The target is acyl carrier protein from Flavobacteriaceae: MEESIIKHIEQELANEEIEDGLELTDDLLGSGILDSLGMMKLISFIEEAYSIQVAPEEMVIENFMTVESICKYINSKV

The starting binder is a nanobody (VHH): QVQLVESGGGLVQVGGSLRLSCVVSGSVSSLDPIGWYRQAPGKRREMVADILSDRYILYAGSVKGRFTISRDNAKKTSYLQMNNVKPEDTGVYYCRLQLSGDYWGQGTQVTVSS

In silico complex, binder last:
Amino acid sequence: MEESIIKHIEQELANEEIEDGLELTDDLLGSGILDSLGMMKLISFIEEAYSIQVAPEEMVIENFMTVESICKYINSKV
Amino acid sequence: QVQLVESGGGLVQVGGSLRLSCVVSGSVSSLDPIGWYRQAPGKRREMVADILSDRYILYAGSVKGRFTISRDNAKKTSYLQMNNVKPEDTGVYYCRLQLSGDYWGQGTQVTVSS
């Protein structure tokens, strides 16, 4: 799960190439790895790849801030 | 040239309400994404609420259920409705528009007092 999400971010969404790899705890939006459009695309990718729907009440940055948070969120839905 | 002007800041009592406005001027085709960030003294600027698209509206967990972001595309304006404010909501609030560029307003001060 973590590796698949990291790969997608690095290859498809990141604004710039990530030299040392993405850490599980990197703040995706706060560090500038993703802009708001990139975050939208990431949430859309997660919904499709894991067959989940993010409810409006679950649309909080804490669920999507890091790869670690995203994986915990997905595991709570499956 | 795109300019963002925030207004509506000021002094508000704990538990009170305040509505911030961000008027976007210049040649813009859309207000997506548009969001609100805040910065308390000595702290990093943090995301408060962001309209990523009509379907995806993202909030900081600390404001969820208390703050509501909205926009009026006809008026080129975004609003942040702040309800049940707390002392930790004190800070300078900035609007941000991310289109082909990254645009910030100059900020509006919100001070929560007991």
């Amino acid at each position: 799960m973590e590796e698949s999400i990291i790969k997608h971010i690095e290859q498809e969404l990141a604004n710039e190439e990530i030299e040392d790899g993405l850490e599980l705890t990197d703040d995706l939006l706060g560090s500038g790895i993703l802009d708001s459009l990139g975050m939208m695309k990431l949430i859309s990718f997660i919904e499709e790849a894991y067959s989940i729907q993010v409810a409006p009440e679950e649309m909080v940055i804490e669920n999507f801030m890091t790869v670690e948070s995203i994986c915990k969120y997905i595991n709570s839905k499956v | 040239q795109v300019q963002l002007v925030e207004s509506g800041g000021g002094l508000v009592q704990v538990g009170g309400s305040l509505r911030l406005s961000c008027v976007v001027s210049g040649s813009v085709s859309s207000l997506d994404p548009i969001g609100w960030y805040r910065q308390a003294p000595g702290k990093r600027r943090e995301m408060v609420a962001d309209i990523l698209s009509d379907r995806y509206i993202l909030y900081a967990g600390s404001v969820k259920g208390r703050f509501t972001i909205s926009r009026d595309n006809a008026k080129k304006t975004s609003y942040l409705q702040m309800n049940n404010v707390k002392p930790e909501d004190t800070g300078v609030y900035y609007c941000r528009l991310q289109l082909s560029g990254d645009y910030w307003g100059q900020g509006t001060q919100v001070t929560v007092s007991s």

The site is largely helical. Target residues M39, M40 and I43 form a nonpolar patch, flanked by polar S36, S44 and E47, and M59, V60 and I61 offer both greasy side chains and accessible backbone. Numbering is sequential along each chain rather than by an antibody scheme. Every structure here is a computed model, and every binding outcome is a prediction drawn from such models.

The starting nanobody makes most of its contacts through CDR2. Its L52 and Y56 cover the patch, L58 and Y59 lie along target M59 to I61, and R55 forms a salt bridge with target E47. Binder P33, D50 and Q98 gather around target S36.

## Mutant 1: CDR1 serines

S29F/S30D scores about level with the starting design, which stays in place. Neither CDR1 position keeps a steady contact with the target, before or after. The added ring and charge presumably lie too far from the interface to matter.

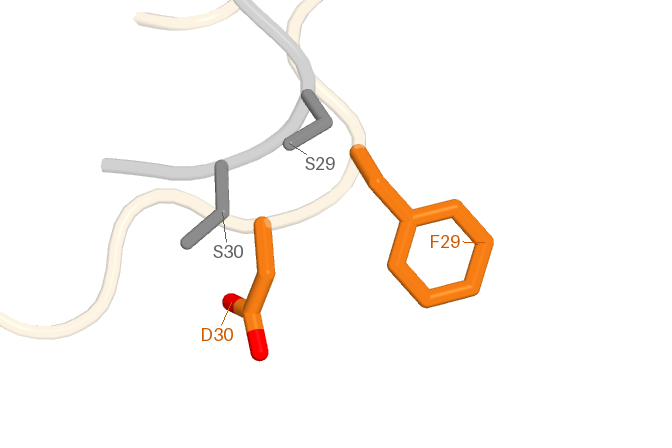
S29F/S30D, with no target residue near enough to draw; close-ups show old side chains in gray, new ones in orange and target residues in blue. Dashes in these pictures mark polar contacts in a single prediction; the text counts only contacts that most of the models share.

## Mutant 2: Positions 56 and 58

The CDR2 pair Y56S/L58M is predicted to destabilize the complex. Binder Y56 lies against target M40, I43, S44, E47 and M59 and hydrogen-bonds to E47, whereas serine only grazes M59. Methionine at 58 keeps the leucine's partners and adds target F64. Losing the broad tyrosine ring is the likelier cost, though the swaps are not tested apart.

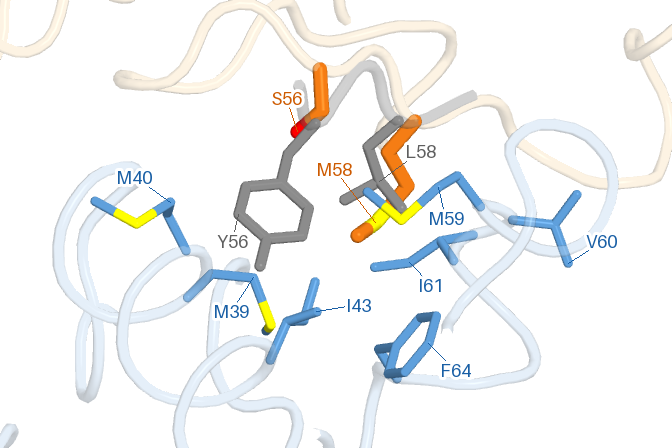
Y56S/L58M among target M40, I43, M59, I61 and F64.

## Mutant 3: Position 33 and CDR2

P33R/L52F/R55K/Y56D scores far below the starting design. The mutant cannot be placed reliably on the target, so its contacts are unknown. Charges replace the proline beside target S36 and the tyrosine over M40 and I43, and the cost of burying them is one possible explanation.

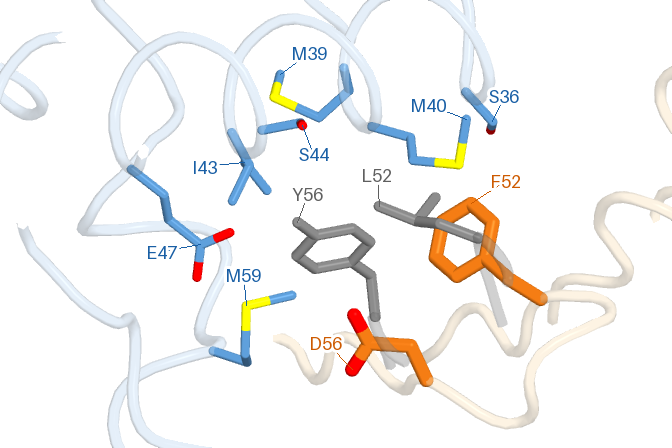
L52F/Y56D laid onto the earlier design's pose, near target M39, M40, I43 and E47.

## Mutant 4: All three CDRs

By the score, P33E/L52V/L58F/Q98D is far inferior to the starting design. No dependable arrangement of the complex emerges. Binder positions 33 and 98 originally meet target S36, so acids at both might repel each other or nearby target D35, but reshaping the two interface leucines could matter as much.

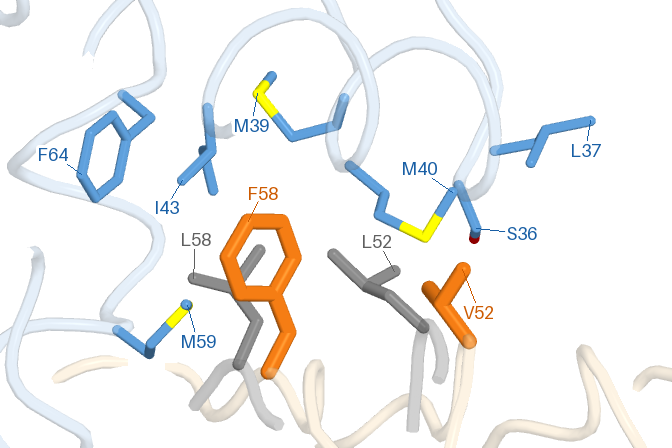
L52V/L58F with target S36, M39, M40, M59 and F64.

## Mutant 5: Positions 58 and 98

L58F/Q98E is predicted to destabilize the complex greatly. In the starting design, binder L58 rests on target M59, V60 and I61, and Q98 in CDR3 hydrogen-bonds to target S36. The mutant's placement is uncertain, so contacts cannot show whether the larger ring or the new charge is responsible.

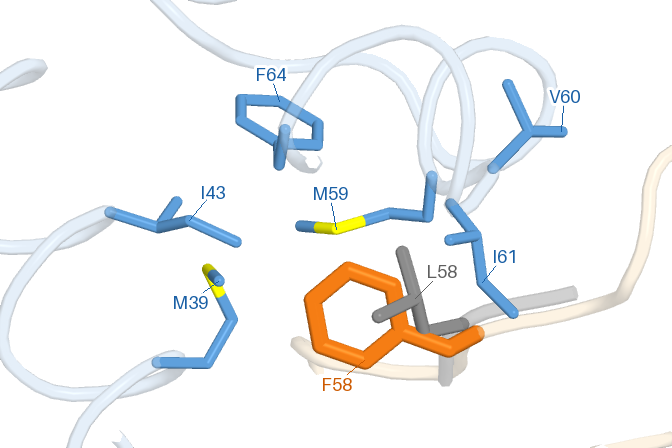
L58F beside target M39, I43, M59, V60, I61 and F64.

## Mutant 6: CDR1 and CDR2

P33I/R55S/L58D/Y59F also scores far below the starting design, and it yields no trustworthy pose. Serine cannot keep the salt bridge to target E47, and aspartate is a poor chemical match for the nonpolar partners of binder L58. Either may contribute. Binder Y59 bonds through its backbone, which phenylalanine could in principle still do.

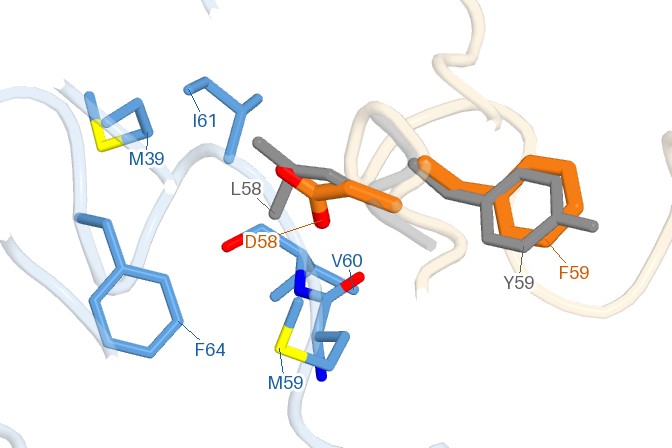
L58D/Y59F laid onto the earlier design's pose, near target M59, V60, I61 and F64.

## Mutant 7: Around target S36

S30N/P33F/D50L/Q98E is predicted to stabilize the complex and becomes the best design so far, with all four swaps carried forward. In CDR1, phenylalanine extends the proline's contact with target S36 to L37 and M40, while N30 has no steady partner. In CDR2, L50 gives up the aspartate's hydrogen bond and only brushes S36. Binder E98 hydrogen-bonds to both the side chain and backbone of S36, despite the like charge of target D35 nearby.

Wider nonpolar coverage plausibly helps, and removing the acid at 50 may make one at 98 easier to accommodate. No single swap can be credited.

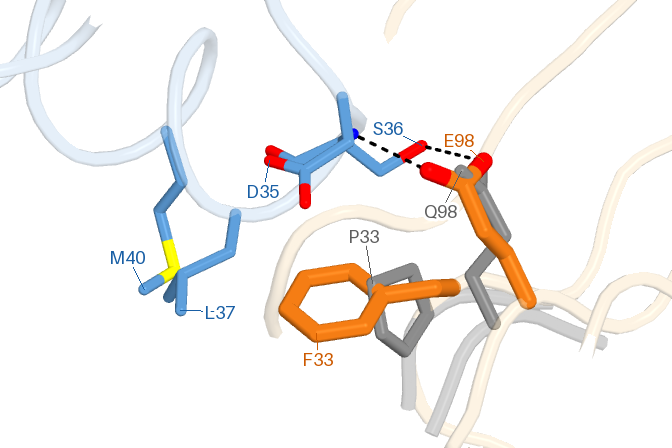
P33F/Q98E with target D35, S36, L37 and M40.

## Mutant 8: Two glycines

Y56G/E98G scores below the best design so far. Glycine loses the tyrosine's packing across the patch and the glutamate's hydrogen bonds to target S36. The nanobody shifts, and although it finds some new contacts, its Y59 loses the backbone bonds to target M59 and I61. The removed side chains may therefore help hold the wider interface in register.

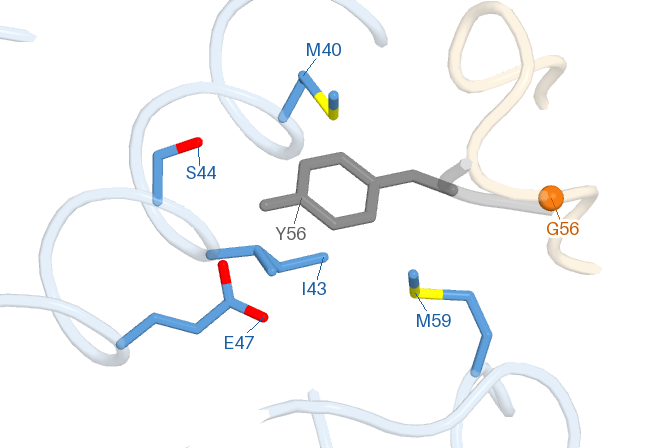
Y56G facing target M40, I43, S44, E47 and M59.

## Mutant 9: Positions 50 and 58

With L50E/L58F, the design is inferior by the score. Glutamate restores a hydrogen bond to target S36, and phenylalanine adds target M39, I43 and F64 to the leucine's partners. However, binder L52 loses target M39, and binder Y56 loses target S44. The ring may crowd its neighbors, or a partly buried acid may cost more than its bond repays.

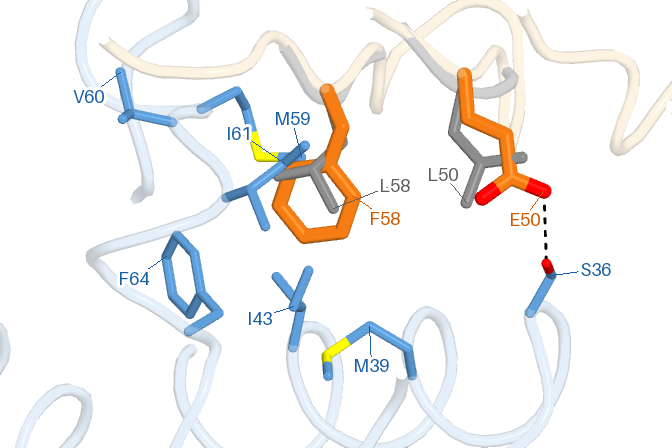
L50E/L58F among target S36, M39, I43, M59, I61 and F64.

## Mutant 10: Positions 33 and 52

A large destabilization is predicted for F33W/L52I. Binder F33 and L52 both lie against target S36 and M40, but their replacements give no reliable pose to inspect. Both swaps preserve nonpolar character, which suggests that shape matters here: tryptophan is bulkier, and isoleucine branches closer to the backbone.

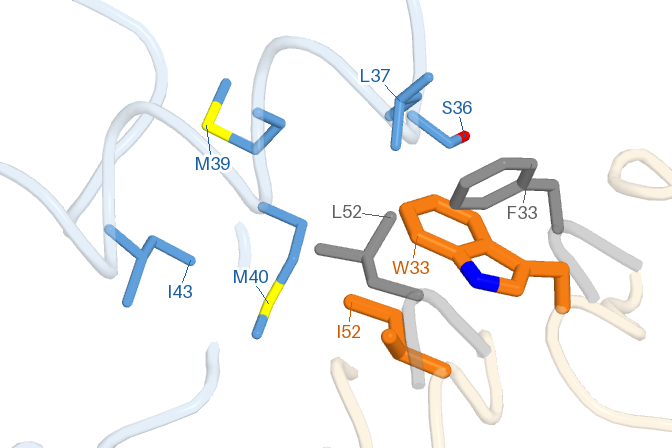
F33W/L52I near target S36, L37, M39, M40 and I43.

## Mutant 11: CDR2 and CDR3

R55K/L58M/Y59L/E98L scores far below the best design so far. Leucine at 98 cannot make the glutamate's hydrogen bonds to target S36. Binder L59 keeps the backbone bond to target I61 but not to M59, and binder M58 trades target V60 for F64. Binder R55 by now only skims target M59, so little contact is lost when lysine finds no partner. The missing hydrogen bonds are a plausible cause.

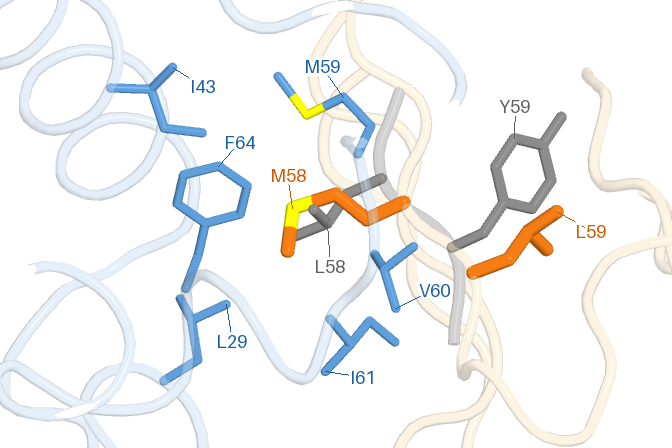
L58M/Y59L with target L29, I43, M59, V60, I61 and F64.

## Mutant 12: Positions 55 and 57

R55I/I57P scores above the best design so far, and both CDR2 swaps are kept. Where arginine made only glancing contact, isoleucine settles onto target M40, I43 and M59. Binder Y56 leaves M40 and I43 and reaches target P56, while binder L50 closes on target S36 and L52 loses target M39. Proline at 57, like the isoleucine before it, just grazes target M59. A compact nonpolar group probably suits the patch better than a flexible cation, though proline may also help by restraining the loop.

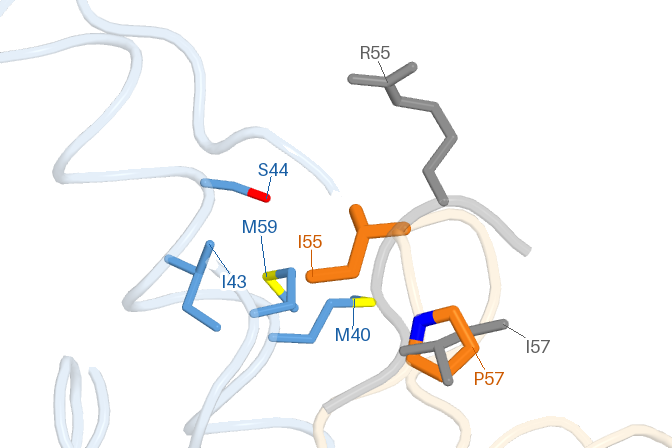
R55I/I57P beside target M40, I43, S44 and M59.

## Mutant 13: Two CDR2 leucines

L50M/L52F is predicted to destabilize the complex relative to this updated design. Methionine meets target S36 just as leucine does. Phenylalanine keeps target S36 and M40 and gains M59, but binder Y56 loses that same residue. The added bulk seems to displace a neighbor's contact instead of extending the interface.

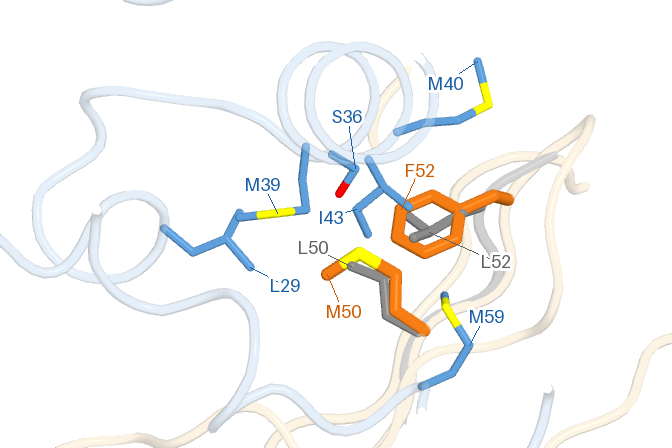
L50M/L52F among target L29, S36, M39, M40, I43 and M59.

## Mutant 14: Across the loops

The score puts F33S/L52V/P57M/E98M far below the best design so far. Serine loses target M40 and scarcely reaches S36 and L37, while valine retains only M40. Methionine at 98 lies against target D35 without the bonds to S36, and position 57 remains marginal. Binder I55 also comes off target M40 and I43. The combined loss of packing and hydrogen bonding along this helix likely explains the drop.

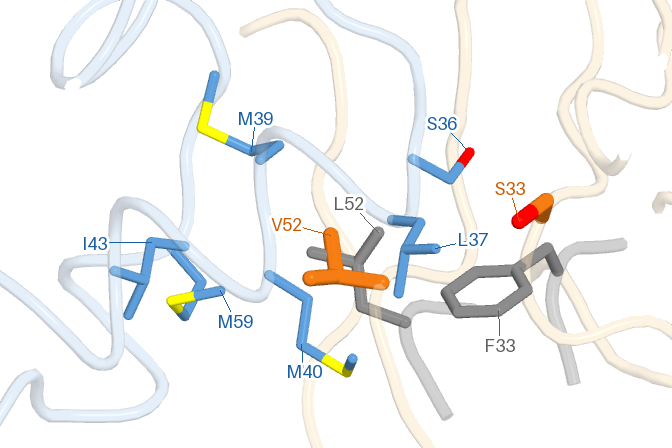
F33S/L52V facing target S36, L37, M39, M40, I43 and M59.

## Mutant 15: Positions 58 and 59

L58P/Y59F is far inferior by the score. Proline keeps only a light touch on target M59, where leucine covered M59, V60, I61 and F64. The pose shifts, and binder F59 packs into that area in place of the tyrosine's backbone hydrogen bonds, while binder I55 loses target M40 and I43. Proline's constrained backbone may disrupt the pairing between the chains.

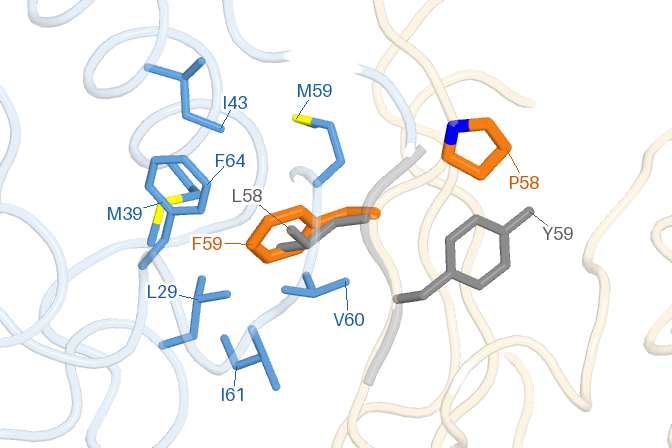
L58P/Y59F with target L29, M39, M59, V60, I61 and F64.

## Mutant 16: Positions 34 and 53

I34V/S53G is predicted to stabilize the complex, and both swaps are kept. Position 34 in CDR1 has no steady target contact with either side chain, and position 53 in CDR2 only brushes target M40 before and after. The contacts do not explain the gain.

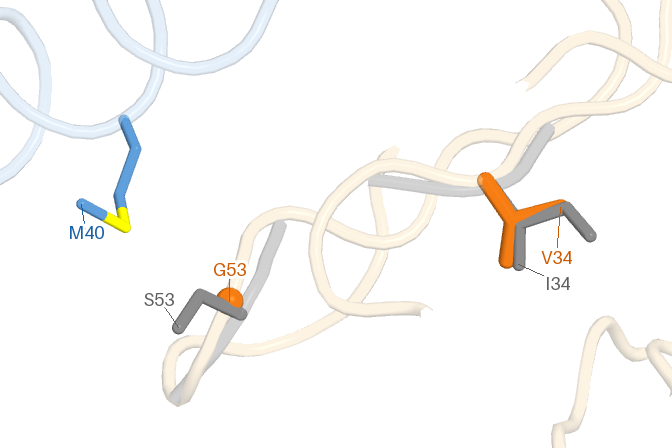
I34V/S53G with target M40.

## The resulting design

Mutant 16 is the best overall, scoring far above the start with a confidently modeled interface. It carries S30N/P33F/I34V/D50L/S53G/R55I/I57P/Q98E.

Its sequence is: QVQLVESGGGLVQVGGSLRLSCVVSGSVSNLDFVGWYRQAPGKRREMVALILGDIYPLYAGSVKGRFTISRDNAKKTSYLQMNNVKPEDTGVYYCRLELSGDYWGQGTQVTVSS

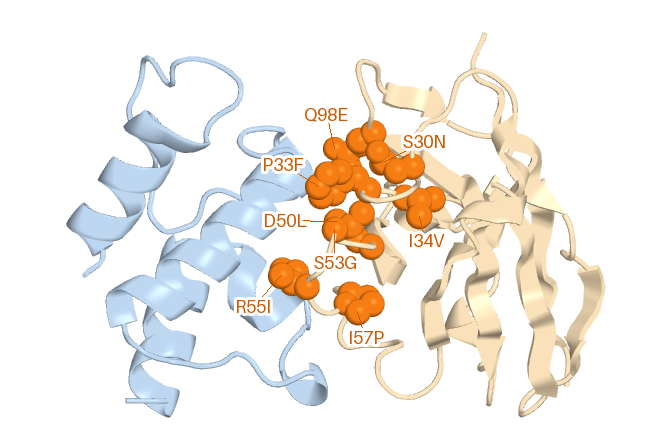
The whole final complex, with the target in pale blue, the binder in pale orange and side chains that differ from the start as orange spheres.

## What this target wants

The predictions favor fitted nonpolar coverage of the helix bearing target S36, L37, M40 and I43. The binder supplies it with phenylalanine at 33, leucines at 50 and 52, and isoleucine at 55. In that setting, glutamate at 98 is favored as a hydrogen-bond partner for target S36, even near D35.

Along target P56 to E62, the predictions favor keeping the original binder residues. Y56 provides a broad ring, L58 an aliphatic contact with target M59, V60 and I61, and Y59 the backbone pairing. Binder framework residues M47, G61 and K64 complete this edge.

Designs score lower when they shrink binder Y56, replace L52 or L58, or leave position 98 unable to hydrogen-bond, and larger rings at 33, 52 or 58 than those positions finally carry are best avoided. Because every mutant combines swaps, these are predicted preferences for combinations, and the share of each residue remains an inference.